# A nanobody at the surface of AGR378Cp

The starting design was a 126-residue nanobody set against AGR378Cp from Eremothecium, with its CDR2 loop lying across the target's helices and CDR1 and CDR3 making further contact. All structures and binding outcomes described here were computed, and none was measured.

Target sequence, possibly a single domain of the protein: MAGSEVARRPVQIAEFKTAVRELSQQELAAARQALEARARQLARTSERLARHVQELEQQEGEGGNLALFRTSLRENEVVLGNCRERLEAVGLEEEFRGYAGATAADGRPQKQARAHN

Starting nanobody: QVQLQESGGGLVQAGGSLRLSCAASERISDLNAVGWFRQGPGKEREFAAAINNFLEITYYADSVKGRFTISRDNDKNTVYLQMNSLKPDDTAVYYCAASRDRRTVRPFRPENYEYWGQGTQVTVSS

Modelled complex:
């Protein structure tokens, strides 16, 4: 990553929300599954890194390896946070489509369909 | 600038398999999309497959679905196109392409991509 994900986070989420609205139902489900799998992997990595940091701290470790693991842990948690934020956006879009789908399933289309914001 | 280098092309018999690689000069995760296009003799460049890294979705042209698989290896900074059950109609120059534009959801058109490799020839004989 040439640029920091932290530095780009607000712009990325706004663009992501816009793009999600254009996804088909199958595409939205695929994105959700991919994001969930990534979040699980990142969470496991954070747990492993946190254990290594704790072990090194108990050994008086303020050396280069401890600093490396602390940095890796922080970066991993930022990426995990970004991933969870995207999952929230997907979830909100799924809820919106469920409302719109339930309205259509009443058997009569509404005269004024609800539009995305 | 992003530089892309394709490899893995060659001559293969119909029904055979080939794996193309696209090495990038930047991290694959920094690119919104990476795709493969192909240009057969006398034809325009056409879409084959792509990964939208931003949305984490893969796309395939109908003509290659079930036979081609696009994948990535972030550690090697490389995107692959695994091509199985090759047919003579798959004969083409295959181009790797990349884009940083996050606004394009379905990067099916050459105009969606800013960066291009020089191409690798795939020839499928009967």
């Amino acid at each position: 990553m040439a640029g920091s994900e932290v530095a780009r986070r607000p712009v990325q989420i706004a663009e992501f929300k816009t793009a999600v609205r254009e996804l088909s139902q199958q595409e939205l489900a695929a994105a959700r599954q991919a994001l969930e799998a990534r979040a699980r992997q990142l969470a496991r990595t954070s747990e492993r890194l946190a254990r290594h940091v704790q072990e090194l701290e108990q050994q008086e470790g303020e050396g280069g390896n401890l600093a490396l693991f602390r940095t890796s842990l922080r970066e991993n948690e930022v990426v995990l946070g970004n991933c969870r934020e995207r999952l929230e956006a997907v979830g909100l879009e799924e809820e919106f489509r469920g409302y719109a789908g339930a309205t259509a399933a009443d058997g009569r289309p509404q005269k004024q369909a609800r539009a995305h914001n | 600038q992003v530089q892309l280098q394709e490899s893995g092309g060659g001559l293969v018999q119909a029904g055979g398999s080939l794996r193309l690689s696209c090495a990038a000069s930047e991290r694959i995760s920094d690119l919104n999309a990476v795709g493969w296009f192909r240009q057969g003799p006398g034809k325009e460049r056409e879409f084959a497959a792509a990964i939208n890294n931003f949305l984490e979705i893969t796309y395939y042209a109908d003509s290659v679905k079930g036979r081609f698989t696009i994948s990535r290896d972030n550690d090697k900074n490389t995107v692959y196109l695994q091509m199985n059950s090759l047919k003579p109609d798959d004969t083409a120059v295959y181009y790797c392409a990349a884009s940083r534009d996050r606004r394009t959801v379905r990067p099916f058109r050459p105009e969606n991509y800013e960066y291009w490799g020089q191409g690798t020839q795939v020839t499928v004989s009967s």

Residues are numbered sequentially along each chain, without an antibody numbering scheme. In the binder's CDR2, F54 lay against target Q12, E15, F16 and R86, L55 against F16 and A19, and I57 against L23, E27 and A31. Around these hydrophobic side chains, binder E56 formed a salt bridge with target R38, while binder Y59 and R106 both engaged target E27. In CDR1, R27 touched the target's M1. Binder R72 and R102 sat near like charges, target R38 and R8 respectively.

Each mutant was built from the best design so far, called the incumbent, and compared with it.

## CDR2 and the flanking loops

The replacement F54M was predicted to stabilize the complex. Methionine kept the contacts with target E15 and F16 and reached V11, giving up the contact with Q12 and both the packing and the backbone hydrogen bond with R86. Elsewhere, binder D30 settled against target R8, binder L55 reached target L23, and binder R102 hydrogen-bonded to the backbone of target R9. A flexible, unbranched side chain may have fitted this surface better than a rigid ring, letting the surrounding loops draw in. This mutant became the incumbent.

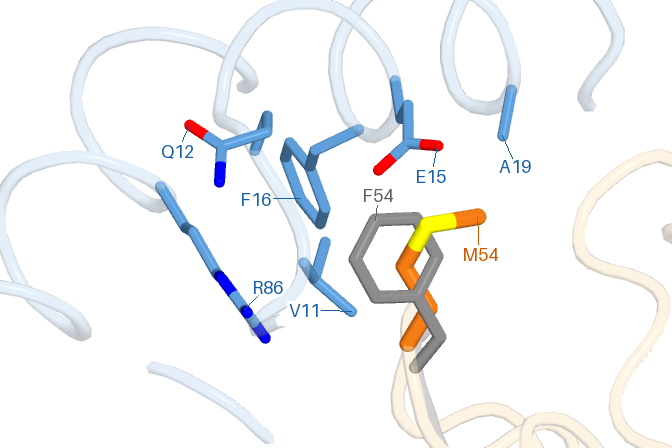
F54M beside target V11, Q12, E15, F16, A19 and R86, with the old side chain in gray, the new one in orange and target residues in blue. The close-ups each come from a single predicted structure, whose polar contacts are dashed; the description keeps to bonds found in a majority of the models.

In CDR1, S29N left predicted binding about the same. Neither serine nor the somewhat longer asparagine made lasting contact with the target, and the replacement was not kept.

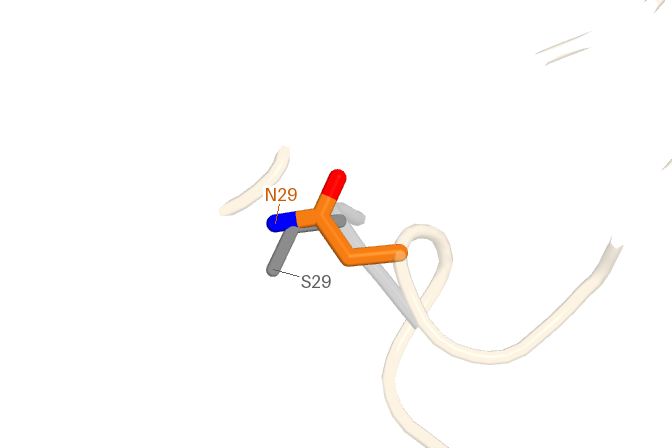
S29N, with no target residue close enough to be drawn.

The CDR3 mutant F108R was a far poorer predicted binder. F108 had no steady partner on the target, yet with arginine there the nanobody could not be placed with confidence. Direct contacts do not explain this. The phenylalanine may have supported the shape of CDR3, a job that a charged side chain would do badly.

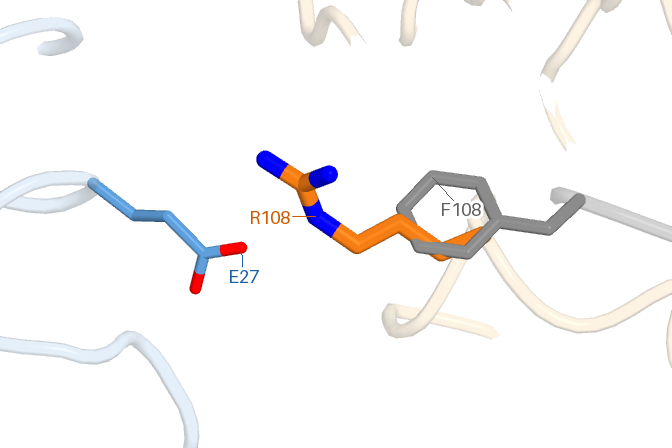
F108R, shown with target E27.

R100L, also in CDR3, made no clear difference to the predicted complex. Binder R100 had been close to the positive charge of target R8, whereas leucine only grazed that residue, and binder D30 lost its own contact with R8. Any relief from repulsion may have been offset by the lost packing. The incumbent stayed.

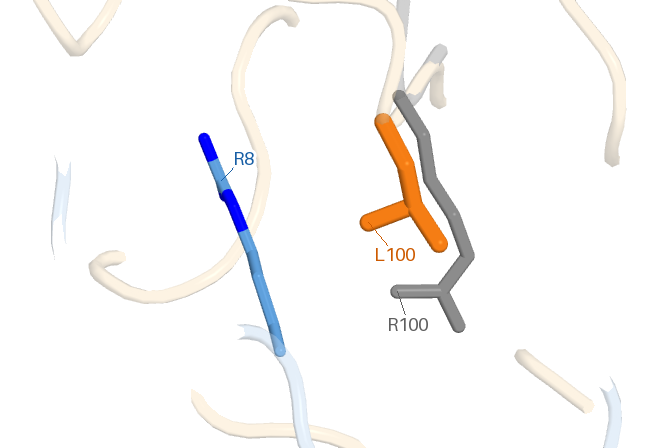
R100L beside target R8.

Back in CDR2, M54Y was predicted to destabilize the complex severely. Methionine had rested on target V11, E15 and F16, but the tyrosine mutant had no reliable binding position. Its bulky ring and polar hydroxyl probably suited this largely nonpolar contact poorly, and methionine was retained.

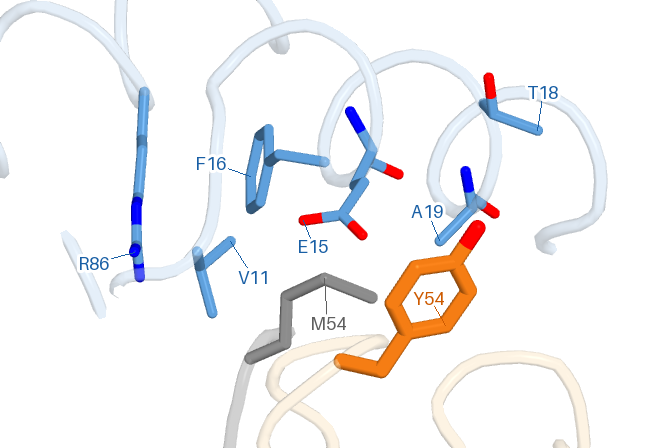
M54Y laid onto the incumbent's pose, with target V11, E15, F16, T18, A19 and R86.

At the neighboring position, N53I gave a better predicted binder. Neither asparagine nor isoleucine touched the target consistently, so the contacts offer no explanation. One possibility is that the branched, hydrophobic isoleucine steadied CDR2 in a useful shape. N53I was carried forward alongside F54M.

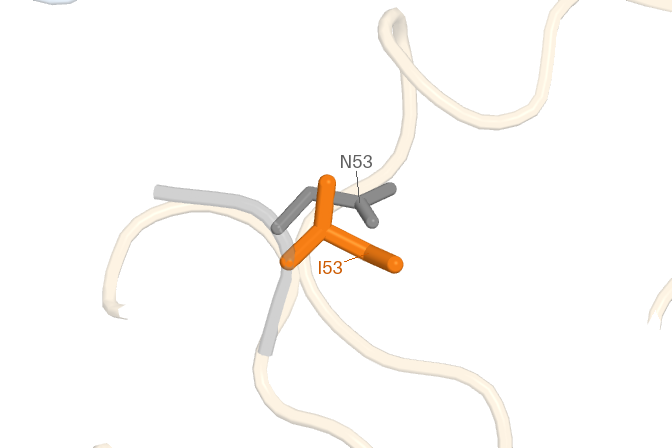
N53I, with no target residue within drawing range.

## CDR3 and the surface around target V11

Repeated on this incumbent, F108R was predicted to destabilize the complex greatly. As before, removing a ring with no steady target contact left the nanobody without a convincing placement. Isoleucine at position 53 evidently did not compensate, and F108 stayed.

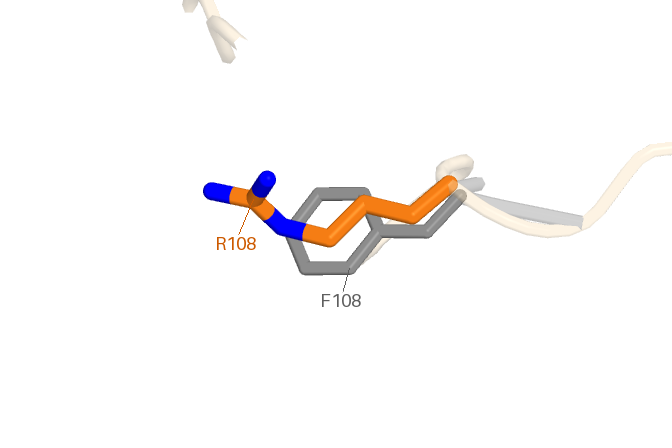
F108R laid onto the incumbent's pose, with no target residue near enough to show.

A repeat of R100L was neither a better nor a poorer predicted binder. In this background the arginine had no steady target contact, while leucine packed against target R8 and binder E26 gained a salt bridge to the same residue. Extra contacts need not add up to a better design, and the replacement was set aside.

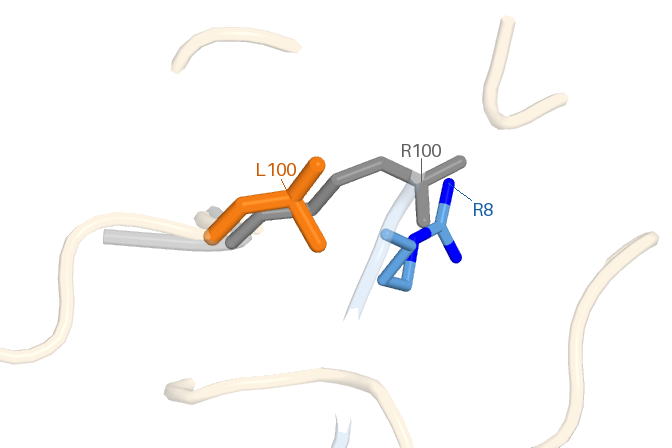
The R100L replacement, shown with target R8.

Restoring the original phenylalanine with M54F produced a much poorer predicted binder. The ring still met target E15 and F16, and the residue made a backbone hydrogen bond to R86, but its contact with V11 disappeared. The losses spread: binder L55 left target L23, binder R102 left target V11, and binder V105 left target A19. Together with the tyrosine result, this suggested that an aromatic ring here disturbed the seating of both CDR2 and CDR3. Methionine remained.

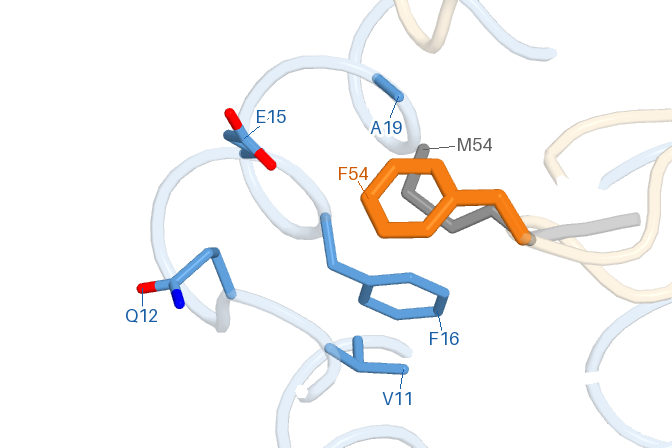
M54F among target V11, Q12, E15, F16 and A19.

With R102L in CDR3, the predicted stability of the complex fell sharply. Although close to the like charge of target R9, the arginine had formed a salt bridge with E15, hydrogen-bonded to the backbone of P10 and leaned on V11. Leucine can supply neither polar interaction, and the mutant found no dependable pose. Those interactions probably outweighed the nearby repulsion. The incumbent kept R102.

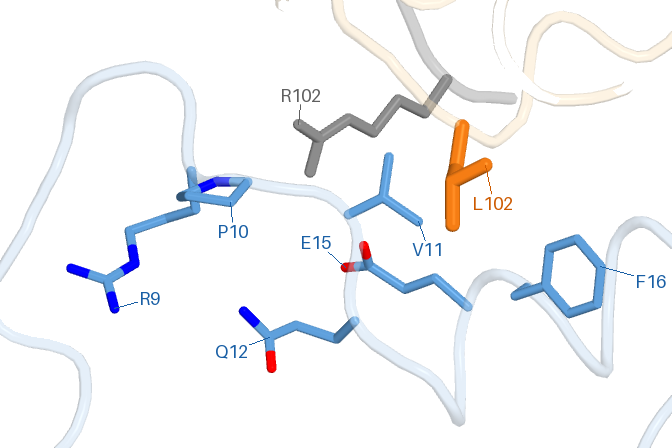
R102L with target R9, P10, V11, Q12, E15 and F16.

## The target's N-terminal stretch and the far end of CDR3

S29N and E111S, made together, were predicted to stabilize the complex. This time binder N29 hydrogen-bonded to the backbone of target E5, where serine had lacked a partner. Its CDR1 neighbors also engaged: R27 bonded to the backbone of target V6, and D30 packed against target A7 and bonded to the backbone of R8. Position 111 in CDR3 had no lasting target contact before or after.

It is tempting to credit the asparagine, but S29N alone had been neutral in an earlier background, and E111S was never tested alone. The gain can only be assigned to the pair, and both entered the incumbent.

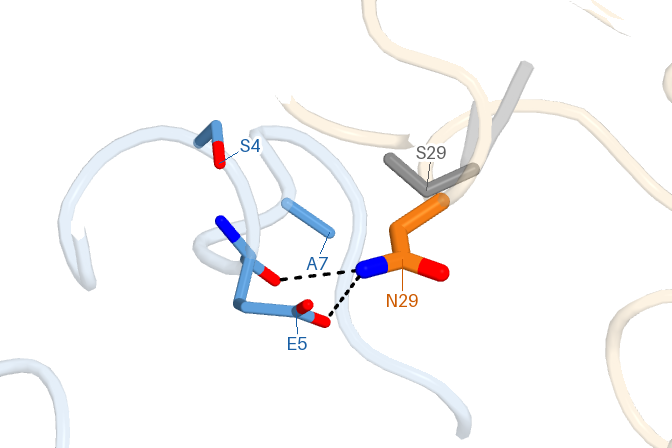
S29N beside target S4, E5 and A7.

In this background, F108R was a poorer predicted binder and was discarded. Neither residue at position 108 held on to the target, but binder R27 and N29 lost their hydrogen bonds to the backbone of target V6 and E5, and binder D30 parted from target A7. A CDR3 replacement that disturbed CDR1 contacts fitted the idea of an indirect, structural role for F108.

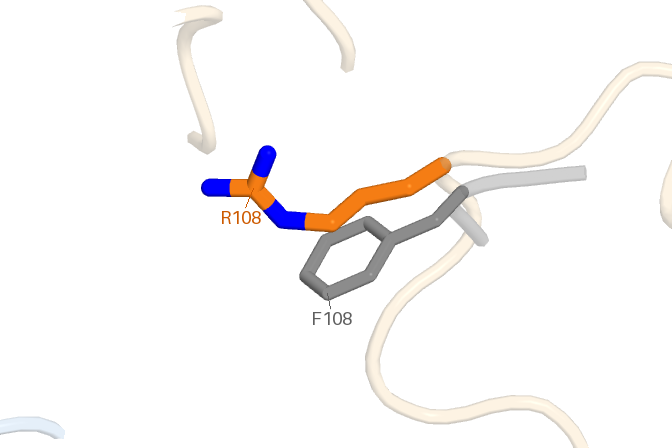
F108R, with no target residue close enough to appear.

## CDR2 along the helix from target E27 to R38

The double mutant M54F with E56S was predicted to destabilize the complex substantially. Phenylalanine traded target V11 for Q12 while keeping E15, F16 and the backbone hydrogen bond to R86. Binder E56 had packed against target L35 and R38 and paired with the latter's charge, but the short serine merely brushed A30, A31, A34 and L35. CDR1 contacts with target E5, V6 and A7 were also lost. Because M54F alone had already been very costly, the effect of E56S could not be separated. Neither was kept.

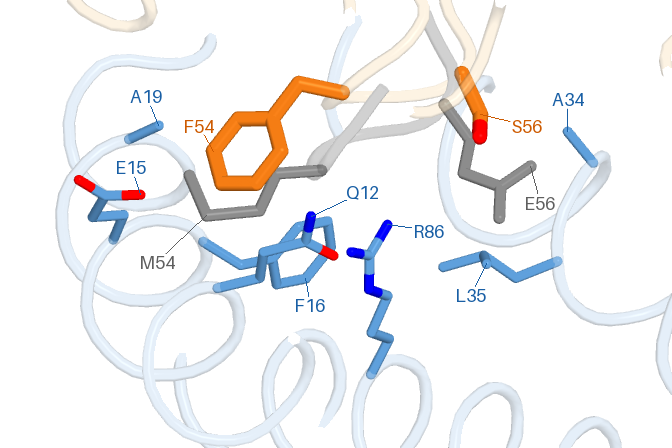
M54F and E56S with target Q12, E15, F16, A19, A34, L35 and R86.

Combining E56L with S99T left predicted stability essentially unchanged. Leucine gave up the salt bridge but lay against target A34, L35 and R38, so hydrophobic packing may have substituted for charge pairing. Position 99 in CDR3 made no steady target contact as either residue. Meanwhile, binder R102 lost both its packing and its like-charge proximity with target R9, and binder V105 lost contact with target E22. The incumbent was retained.

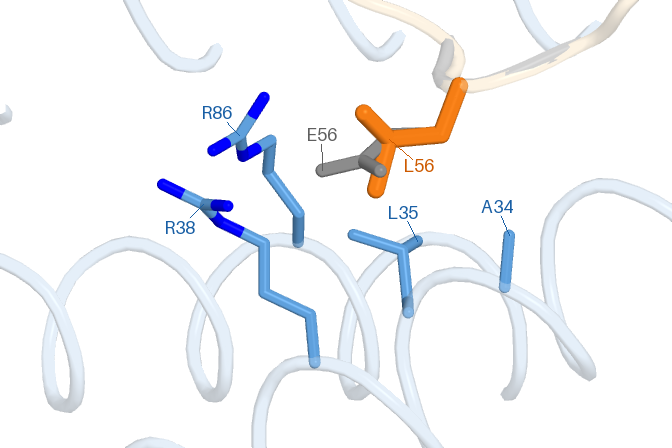
E56L with target A34, L35, R38 and R86.

Y59P yielded a far poorer predicted binder and was not adopted. The tyrosine had both packed against target E27 and hydrogen-bonded to it, and with proline no trustworthy pose emerged. Proline lacks the ring and hydroxyl and also restricts the backbone, so lost contacts and local distortion could both have contributed.

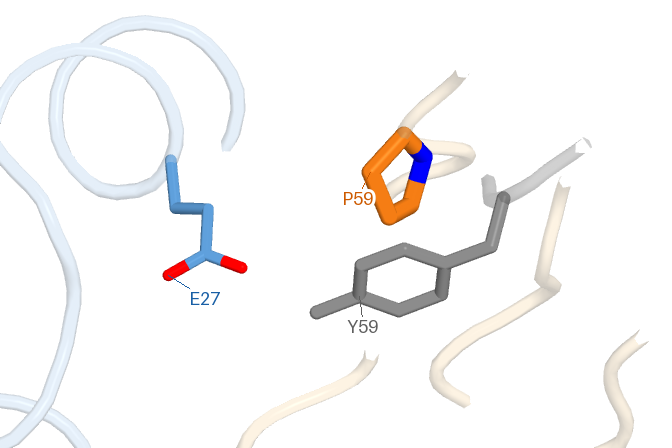
Y59P beside target E27.

## The whole interface

The best design carried S29N, N53I, F54M and E111S. It was a far better predicted binder than the start, with a confidently modelled interface.

Final nanobody: QVQLQESGGGLVQAGGSLRLSCAASERINDLNAVGWFRQGPGKEREFAAAINIMLEITYYADSVKGRFTISRDNDKNTVYLQMNSLKPDDTAVYYCAASRDRRTVRPFRPSNYEYWGQGTQVTVSS

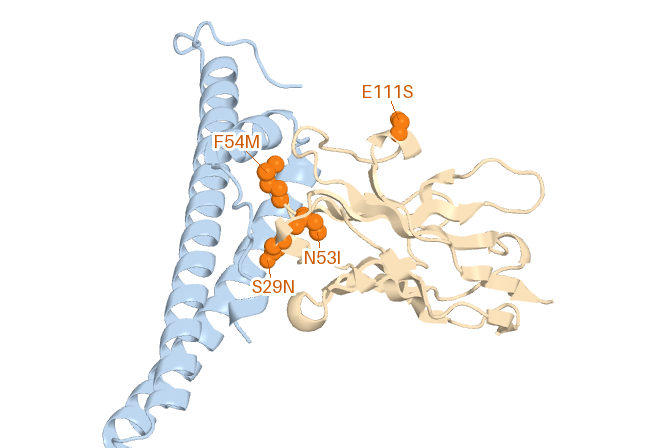
The final complex, with the target in pale blue, the binder in pale orange and side chains that differ from the start as orange spheres.

The predictions favored a hydrophobic CDR2 center, with flexible methionine at 54 against target V11, E15 and F16. The aliphatic L55 and I57, never varied, extended that surface toward target A19, L23 and A31. Around it, the favored design used polar anchors: arginine at 102 for target E15 and the nearby backbone, and tyrosine at 59, accompanied by R106, for target E27. CDR1 residues R27, N29 and D30 hydrogen-bonded along the target's N-terminal backbone. Binder position 56 accepted glutamate or, alongside S99T, leucine, both long enough to pack against target L35 and R38.

Away from direct contact, the predictions favored binder I53, F108, and S111 in combination with N29. They argued against an aromatic ring at 54, proline at 59, leucine at 102 and arginine at 108, and gave no reason to remove a binder arginine merely because a target arginine lay nearby.